Interviewer: The target is the chemotaxis protein CheW from Micrococcales, with this sequence: MTELVTFTVAGARCAVDVTRVREVVRATRRTPVPLAPPDVDGLMNLRGQVLMCLDPRTRLGLDARFVEGDRMAIVVDARGETLGLLVDEVGEVVDLDPGELRPAPTTLDPTLRANIAGAHPLPDGLLLVLDLDAVTAPCPTALEKEHLS

The starting design is a 70-residue minibinder: SRREREIKEVLDFLEEFLKGKSKDAEDFVRRAREGKVIKKDVEDFLKRHAREFDGSYRAWVEIGKLHILL

Predicted structure:
Amino acid sequence: MTELVTFTVAGARCAVDVTRVREVVRATRRTPVPLAPPDVDGLMNLRGQVLMCLDPRTRLGLDARFVEGDRMAIVVDARGETLGLLVDEVGEVVDLDPGELRPAPTTLDPTLRANIAGAHPLPDGLLLVLDLDAVTAPCPTALEKEHLS
Amino acid sequence: SRREREIKEVLDFLEEFLKGKSKDAEDFVRRAREGKVIKKDVEDFLKRHAREFDGSYRAWVEIGKLHILL
């Protein structure tokens, strides 16, 4: 059995391994970083520690919607760094048998599929278990000619 | 002060990160240590040097902290 933190991103129900999560907090004011890569939302001060917050919508190929109010940040360890992953809402922690995890459906958008470790059926949809290392991999700065300031 | 210490720590990281990249990058750090850099200068620097930060969220955090603190 594997414990997963569940959450939503632009209507998609997602999860990550709880062992990768330091804490879940309300995402407070973030300060934009000029010219940062597209998936960087900004910097958040968490009890005096400044950490990068990523918005996974672009990486997952999901529609970026205007969201009123604070989102949640799932504070994760990835690639030797502590990062905030911005999500819409946090759900329950669930226990899953890894043997019951299915491959991501081939009908999913390829951008989304590239970031999915597996899928688990729900009564009204799918729970998408994210490949956290894929989702948080550093995005290169746009090429000079494509980086329009 | 705490702000001055944070700026020093940021600049210590940036000096090492940018060492040998270009004279312009090394001059930026030196001017920042001398208190001669404002937020706009950080933005202008990134317009010229954002590629030096590719693949490093830590470097983006530090240059972003500098921008905030100035």
């Amino acid at each position: 059995m594997t414990e997963l933190v569940t959450f939503t991103v632009a209507g998609a129900r997602c999860a990550v391994d709880v062992t990768r999560v330091r804490e879940v907090v309300r995402a407070t004011r973030r300060t934009p970083v000029p010219l940062a890569p597209p998936d960087v939302d900004g910097l958040m001060n968490l009890r005096g520690q400044v950490l990068m917050c990523l918005d996974p919508r672009t990486r997952l190929g999901l529609d970026a919607r205007f969201v009123e109010g604070d989102r949640m940040a799932i504070v994760v360890d990835a690639r030797g760094e502590t990062l905030g992953l911005l999500v819409d809402e946090v759900g329950e922690v669930v226990d899953l048998d890894p043997g019951e995890l299915r491959p991501a459906p081939t009908t999913l958008d390829p951008t989304l599929r590239a970031n999915i470790a597996g899928a688990h059926p729900l009564p009204d949809g799918l729970l998408l278990v994210l490949d956290l290392d894929a989702v948080t991999a550093p995005c290169p700065t746009a090429l000079e000619k494509e980086h329009l300031s | 002060s705490r702000r001055e210490r944070e700026i020093k720590e940021v600049l210590d990281f940036l000096e090492e990160f940018l060492k040998g990249k270009s004279k312009d990058a090394e001059d930026f750090v030196r001017r920042a240590r001398e208190g001669k850099v404002i937020k706009k200068d950080v933005e202008d620097f990134l317009k010229r040097h954002a590629r030096e930060f590719d693949g490093s969220y830590r470097a983006w955090v530090e240059i972003g902290k500098l921008h905030i603190l100035l």

Where do the two meet?

Designer: On a largely nonpolar surface of CheW. It includes the loop from Val33 to Pro37, the strand residues Leu43, Val50, Met52, Leu54 and Leu83, and the stretch from Thr136 to Thr141, with the acidic Asp39, Glu81 and Glu144 nearby. The binder presents its third and fourth helices and the loop between them. Every structure and outcome here is computed, and nothing about binding has been measured.

Interviewer: Each mutant is compared with the current lead, which for now is the starting design. What does Lys47→Leu do in the binder's third helix?

Designer: The calculation is indifferent to it, so the edit is not kept. Lys47 rests against the target's Leu35, and leucine does the same. The hydrocarbon part of lysine may already supply what that contact needs.

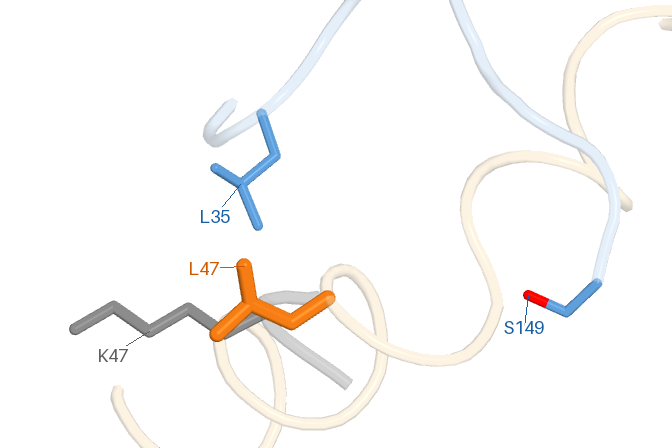
Lys47→Leu beside the target's Leu35 and Ser149, with the old side chain in gray, the new one in orange and target residues in blue. Throughout, dashed lines are the polar contacts of just the one model drawn; the text counts only contacts that most of the models share.

Interviewer: And Asp54→Glu, in the binder's connecting loop?

Designer: That is disfavored by the calculation. Asp54 lies against the target's Pro140 and Thr141, hydrogen bonding to both the backbone and the side chain of the threonine. Glutamate, one carbon longer, loses these contacts and brings its negative charge close to the target's Glu144. The binder's Tyr57 gains contact with the target's Met52, but that apparently does not compensate.

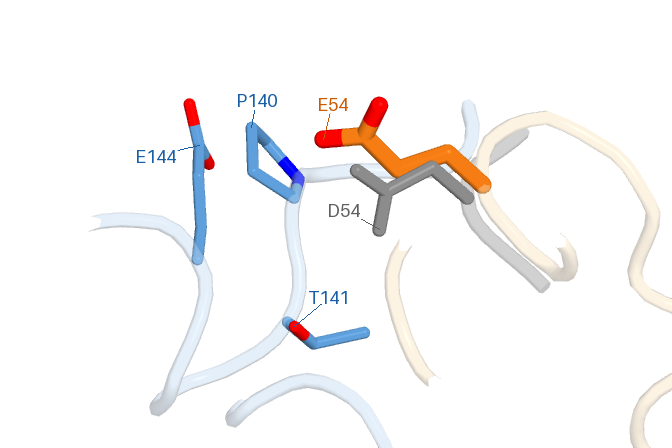
Asp54→Glu with the target's Pro140, Thr141 and Glu144.

Interviewer: What about Tyr57→Trp, in the fourth helix?

Designer: The calculation favors it, and this mutant becomes the current lead. Tyrosine sits among the target's Leu54, Leu83, Ala137 and Pro138, with hydrogen bonds to Asp39 and the backbone of Ala137. Tryptophan keeps those nonpolar neighbors, also reaches Pro37 and Val40, and hydrogen bonds to the backbone of Thr136 instead. The larger ring probably fills this hydrophobic pocket more completely.

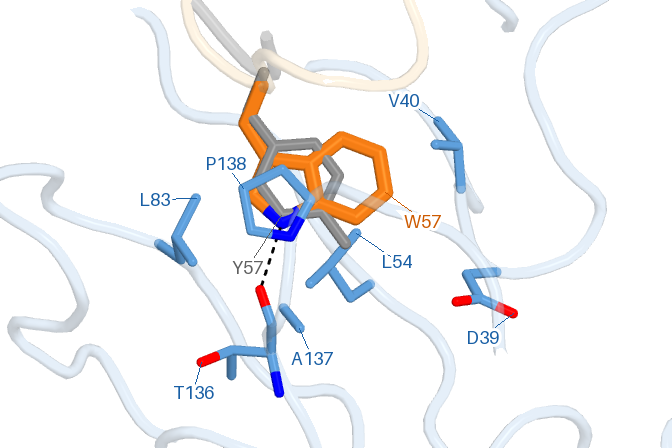
Tyr57→Trp among the target's Asp39, Val40, Leu54, Leu83, Thr136, Ala137 and Pro138.

Interviewer: With Trp57 in place, how does its neighbor take Arg58→Glu?

Designer: The edit is disfavored. Arginine only grazes the target's Glu81, and so does glutamate, so the contacts reveal little. Replacing a positive charge with a negative one near an acidic residue is a plausible cost.

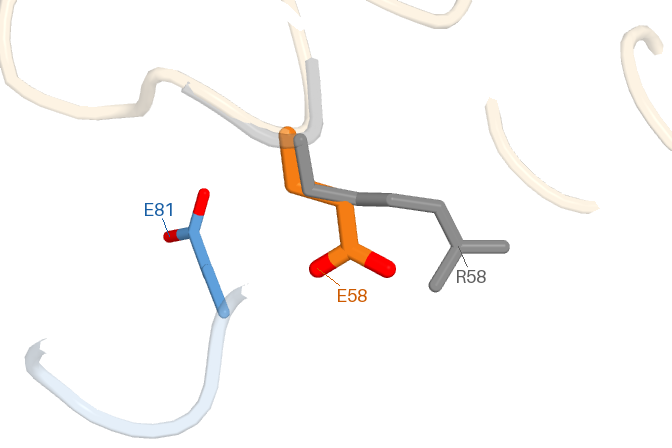
Arg58→Glu near the target's Glu81.

Interviewer: Back in the third helix, what comes of Lys47→His?

Designer: No real change, and lysine stays. Histidine leans on the target's Leu35 just as lysine and leucine do. That such different side chains fare alike suggests a tolerant position.

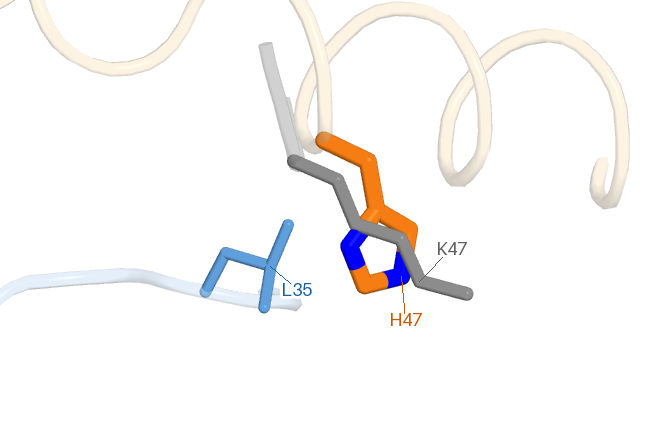
Lys47→His beside the target's Leu35.

Interviewer: How about Gly55→Phe in the binder's loop?

Designer: It comes out disfavored. Glycine brushes the target's Pro138 and Cys139, whereas phenylalanine finds no lasting contact with CheW. Glycine allows backbone angles and close approaches that other residues find difficult, and the loop may depend on that freedom.

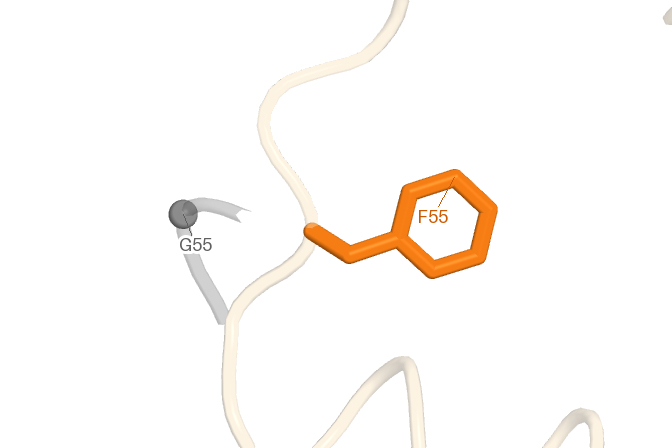
Gly55→Phe, with the old binder laid onto the new pose and no target residue close enough to be drawn.

Interviewer: What happens with Trp57→Lys?

Designer: The calculation strongly disfavors it. Tryptophan fills the pocket lined by the target's Pro37, Val40, Leu54, Leu83, Ala137 and Pro138. With lysine, the binder cannot be placed reliably, so its new contacts are uncertain. A thin, charged chain is presumably a poor substitute for a broad ring in such nonpolar surroundings.

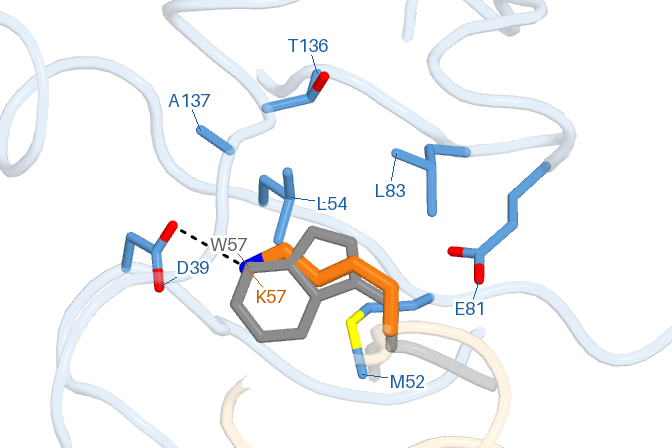
Trp57→Lys with the target's Asp39, Met52, Leu54, Glu81, Leu83, Thr136 and Ala137.

Interviewer: And Trp57→Met?

Designer: This too is strongly disfavored. Methionine touches the target's Met52, Leu54 and Leu83, and the binder's Arg58 settles against Glu81. However, the contacts with Pro37, Val40, Ala137 and Pro138 disappear, along with the hydrogen bond to Thr136. Being hydrophobic seems insufficient here without the breadth to span the pocket.

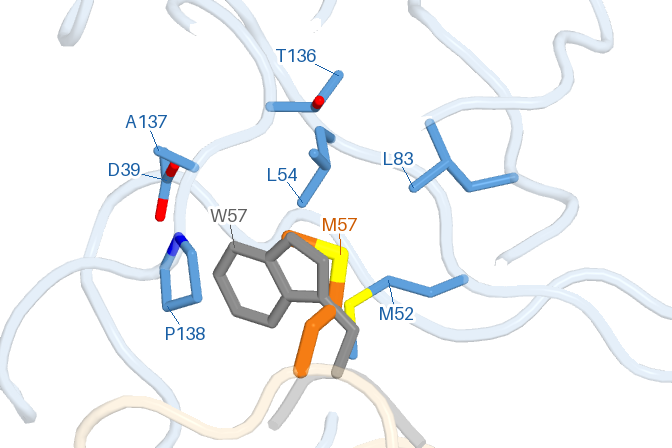
Trp57→Met among the target's Asp39, Met52, Leu54, Leu83, Thr136, Ala137 and Pro138.

Interviewer: What does Arg51→Leu do in the binder's third helix?

Designer: It is disfavored by the calculation. Arg51 forms a salt bridge with the target's Glu144 in the starting design, but in the current lead it has no stable partner on CheW. Leucine has none either, so the contacts do not explain the result.

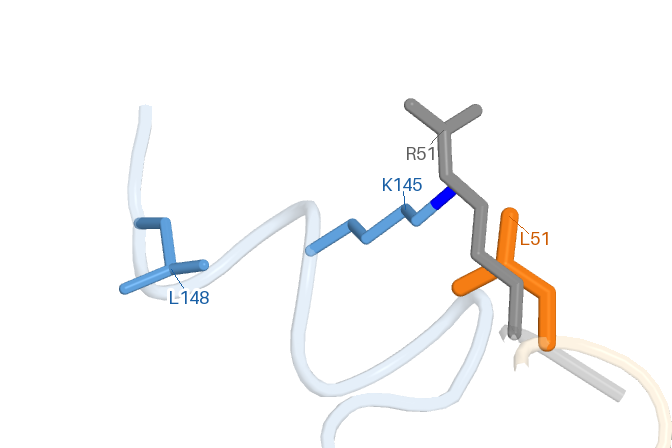
Arg51→Leu with the target's Lys145 and Leu148.

Interviewer: In the same helix, what about Leu46→Phe?

Designer: That edit is heavily disfavored. Leu46 nestles against the target's Pro34 and Leu35, and with phenylalanine the prediction no longer settles on a trustworthy arrangement of the two proteins. The rigid, bulkier ring may not fit against that loop, or it may disturb the binder's own helices.

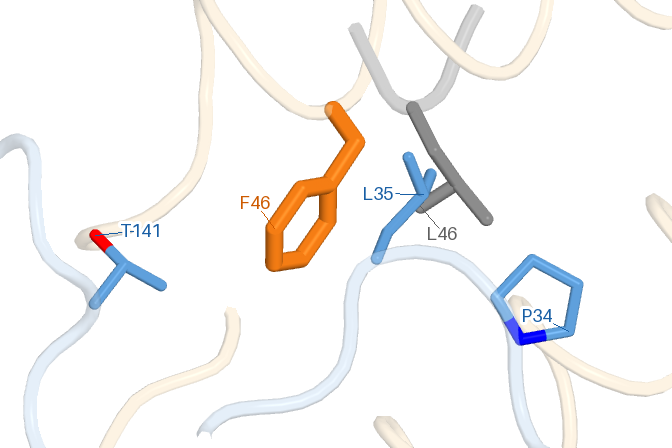
Leu46→Phe with the target's Pro34, Leu35 and Thr141.

Interviewer: How does Arg51→Met fare?

Designer: About level with the current lead, which keeps its arginine. Neither side chain holds a contact with the target. Since methionine is uncharged, loss of charge alone is unlikely to account for the leucine result.

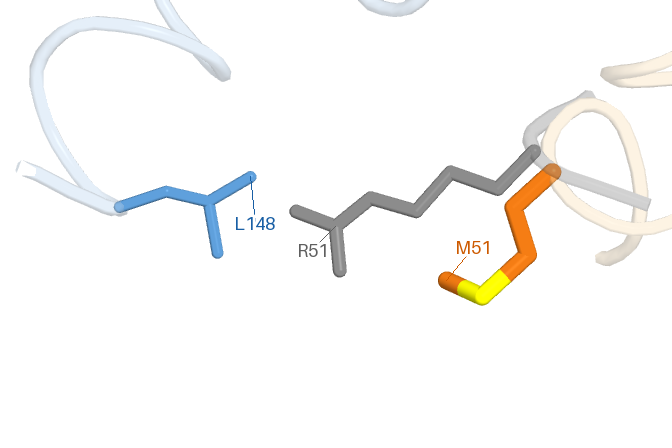
Arg51→Met with the target's Leu148.

Interviewer: And Arg58→Tyr?

Designer: The calculation disfavors it by a wide margin. Arginine makes only glancing contact with the target's Glu81, yet with tyrosine the binder's whole placement becomes uncertain. Both replacements here remove a positive charge, which may matter, but so light a contact does not explain a drop this large.

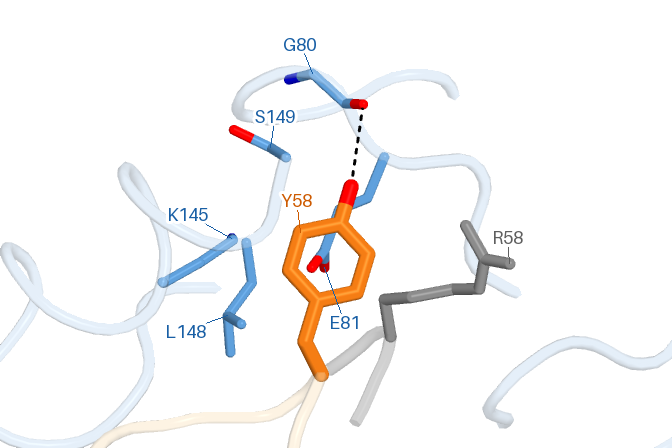
Arg58→Tyr with the target's Gly80, Glu81, Lys145, Leu148 and Ser149.

Interviewer: Returning to the binder's loop, what about Asp54→Gln?

Designer: It is neither favored nor disfavored, and aspartate stays. In the current lead, Asp54 rests on the target's Pro140 without its earlier hydrogen bonds to Thr141, while glutamine just skims Cys139. Glutamine has glutamate's length without its charge, which hints that repulsion hurts the glutamate mutant. Those two edits are made on different leads, though, so the comparison is loose.

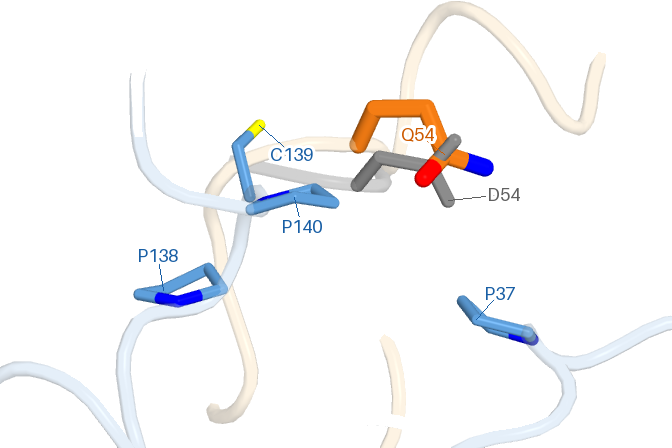
Asp54→Gln with the target's Pro37, Pro138, Cys139 and Pro140.

Interviewer: What comes of Arg51→Phe?

Designer: Essentially a tie, so the edit is left behind. Arginine has no persistent contact, and the ring only brushes the target's Glu144. Position 51 seems to contribute little directly to this interface, and why leucine alone is disfavored remains unclear.

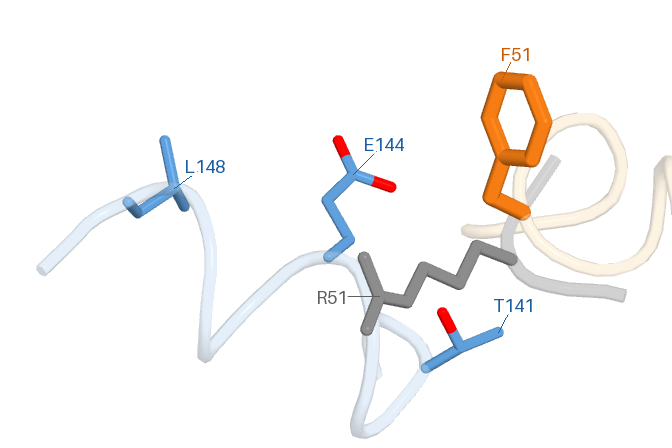
Arg51→Phe with the target's Thr141, Glu144 and Leu148.

Interviewer: Further along the fourth helix, what does Lys65→Met do?

Designer: It is favored by the calculation and joins Trp57 in the current lead. Both side chains lie against the target's Val50, but methionine does so without bringing a charge to that nonpolar spot, which likely helps. The binder's Asp54 also gains contact with the target's Cys139, so a small adjustment elsewhere may contribute.

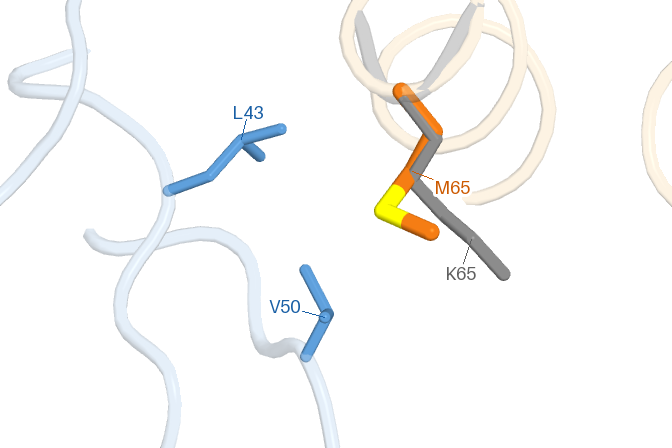
Lys65→Met beside the target's Leu43 and Val50.

Interviewer: And one helical turn back, Val61→Lys?

Designer: The calculation favors this one, so Lys61 is carried forward with Trp57 and Met65. Valine touches the target's Leu43 and Met52. Lysine retains both and extends to Val50, while the binder's Arg58 comes to rest against Glu81. Lysine's long hydrocarbon stem can probably cover more of this strand surface while leaving its charged tip exposed to water.

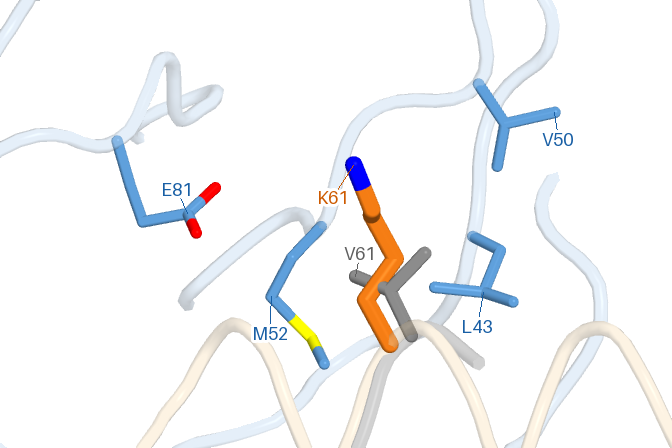
Val61→Lys with the target's Leu43, Val50, Met52 and Glu81.

Interviewer: On that background, what about Trp57→Tyr, restoring the original residue?

Designer: The reversal is disfavored, and tryptophan stays. Tyrosine shares most of the same neighbors and regains its hydrogen bond to the target's Asp39. It loses Pro37, however, and its hydrogen bond to the target's backbone moves from Thr136 to Ala137. Tryptophan is thus preferred on both backgrounds, which supports the idea that filling the pocket matters more than bonding to Asp39.

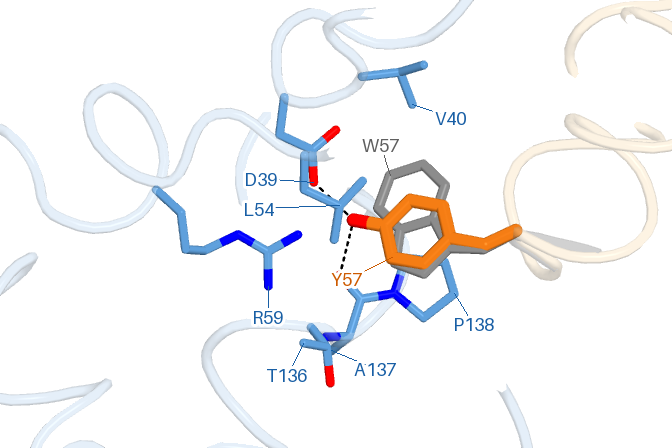
Trp57→Tyr with the target's Asp39, Val40, Leu54, Arg59, Thr136, Ala137 and Pro138.

Interviewer: What happens with Ile68→Val, near the end of the fourth helix?

Designer: The calculation sees little difference, and isoleucine is retained. It touches the target's Thr31 and Leu43, whereas the shorter valine reaches only Thr31. The binder's Lys61 also loses contact with Val50. Neither contact appears decisive, which is a caution against crediting Val50 alone for the gain from Lys61.

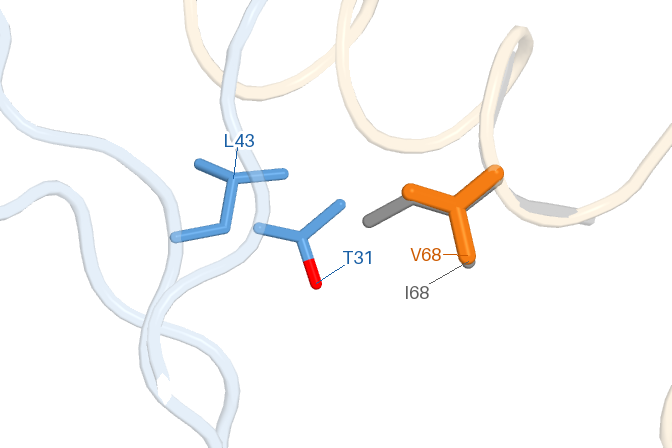
Ile68→Val beside the target's Thr31 and Leu43.

Interviewer: Which design is best overall?

Designer: The one carrying Tyr57→Trp, Val61→Lys and Lys65→Met, all in the fourth helix. The calculation strongly favors it over the start, and its interface is predicted with confidence. Its sequence is: SRREREIKEVLDFLEEFLKGKSKDAEDFVRRAREGKVIKKDVEDFLKRHAREFDGSWRAWKEIGMLHILL

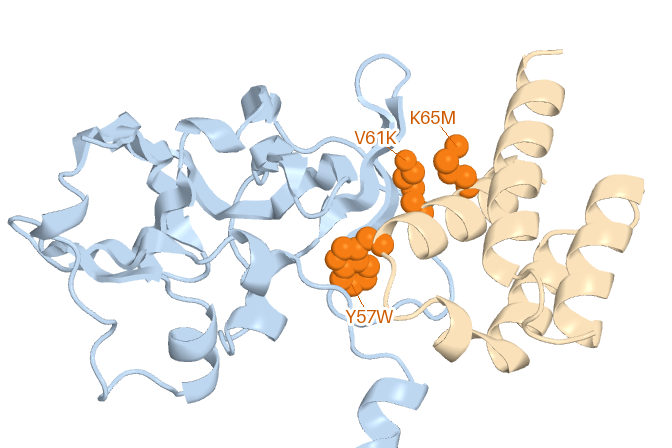
The whole final complex, with the target in pale blue, the binder in pale orange and the side chains that differ from the start as orange spheres.

Interviewer: So what does this target want from a binder?

Designer: Above all, the predictions favor a large aromatic at binder position 57. Tryptophan does best, spanning the target's pocket from Pro37 and Val40 to Leu83 and Pro138 and hydrogen bonding to the backbone of Thr136. Along the same helix, they favor long, flexible side chains over the target's Leu43, Val50 and Met52, with lysine at 61 and uncharged methionine at 65.

The target's loop from Val33 to Pro37 is covered by the binder's Leu46 and Trp60, with Glu43 and His67 touching Pro34. Of those binder residues only Leu46 is varied, and leucine is much preferred to phenylalanine. The predictions also favor keeping the binder's Arg58 near the target's Glu81, and its Gly55, which in the best design forms a backbone hydrogen bond with the target's Cys139. Binder positions 47 and 68 tolerate the substitutions tried, and 51 accepts methionine or phenylalanine, though not leucine.

The things to avoid, by these predictions, are a slender or charged side chain at 57, an aromatic ring at 46, 55 or 58, and glutamate at 54 or 58, where it comes near the target's own acidic residues.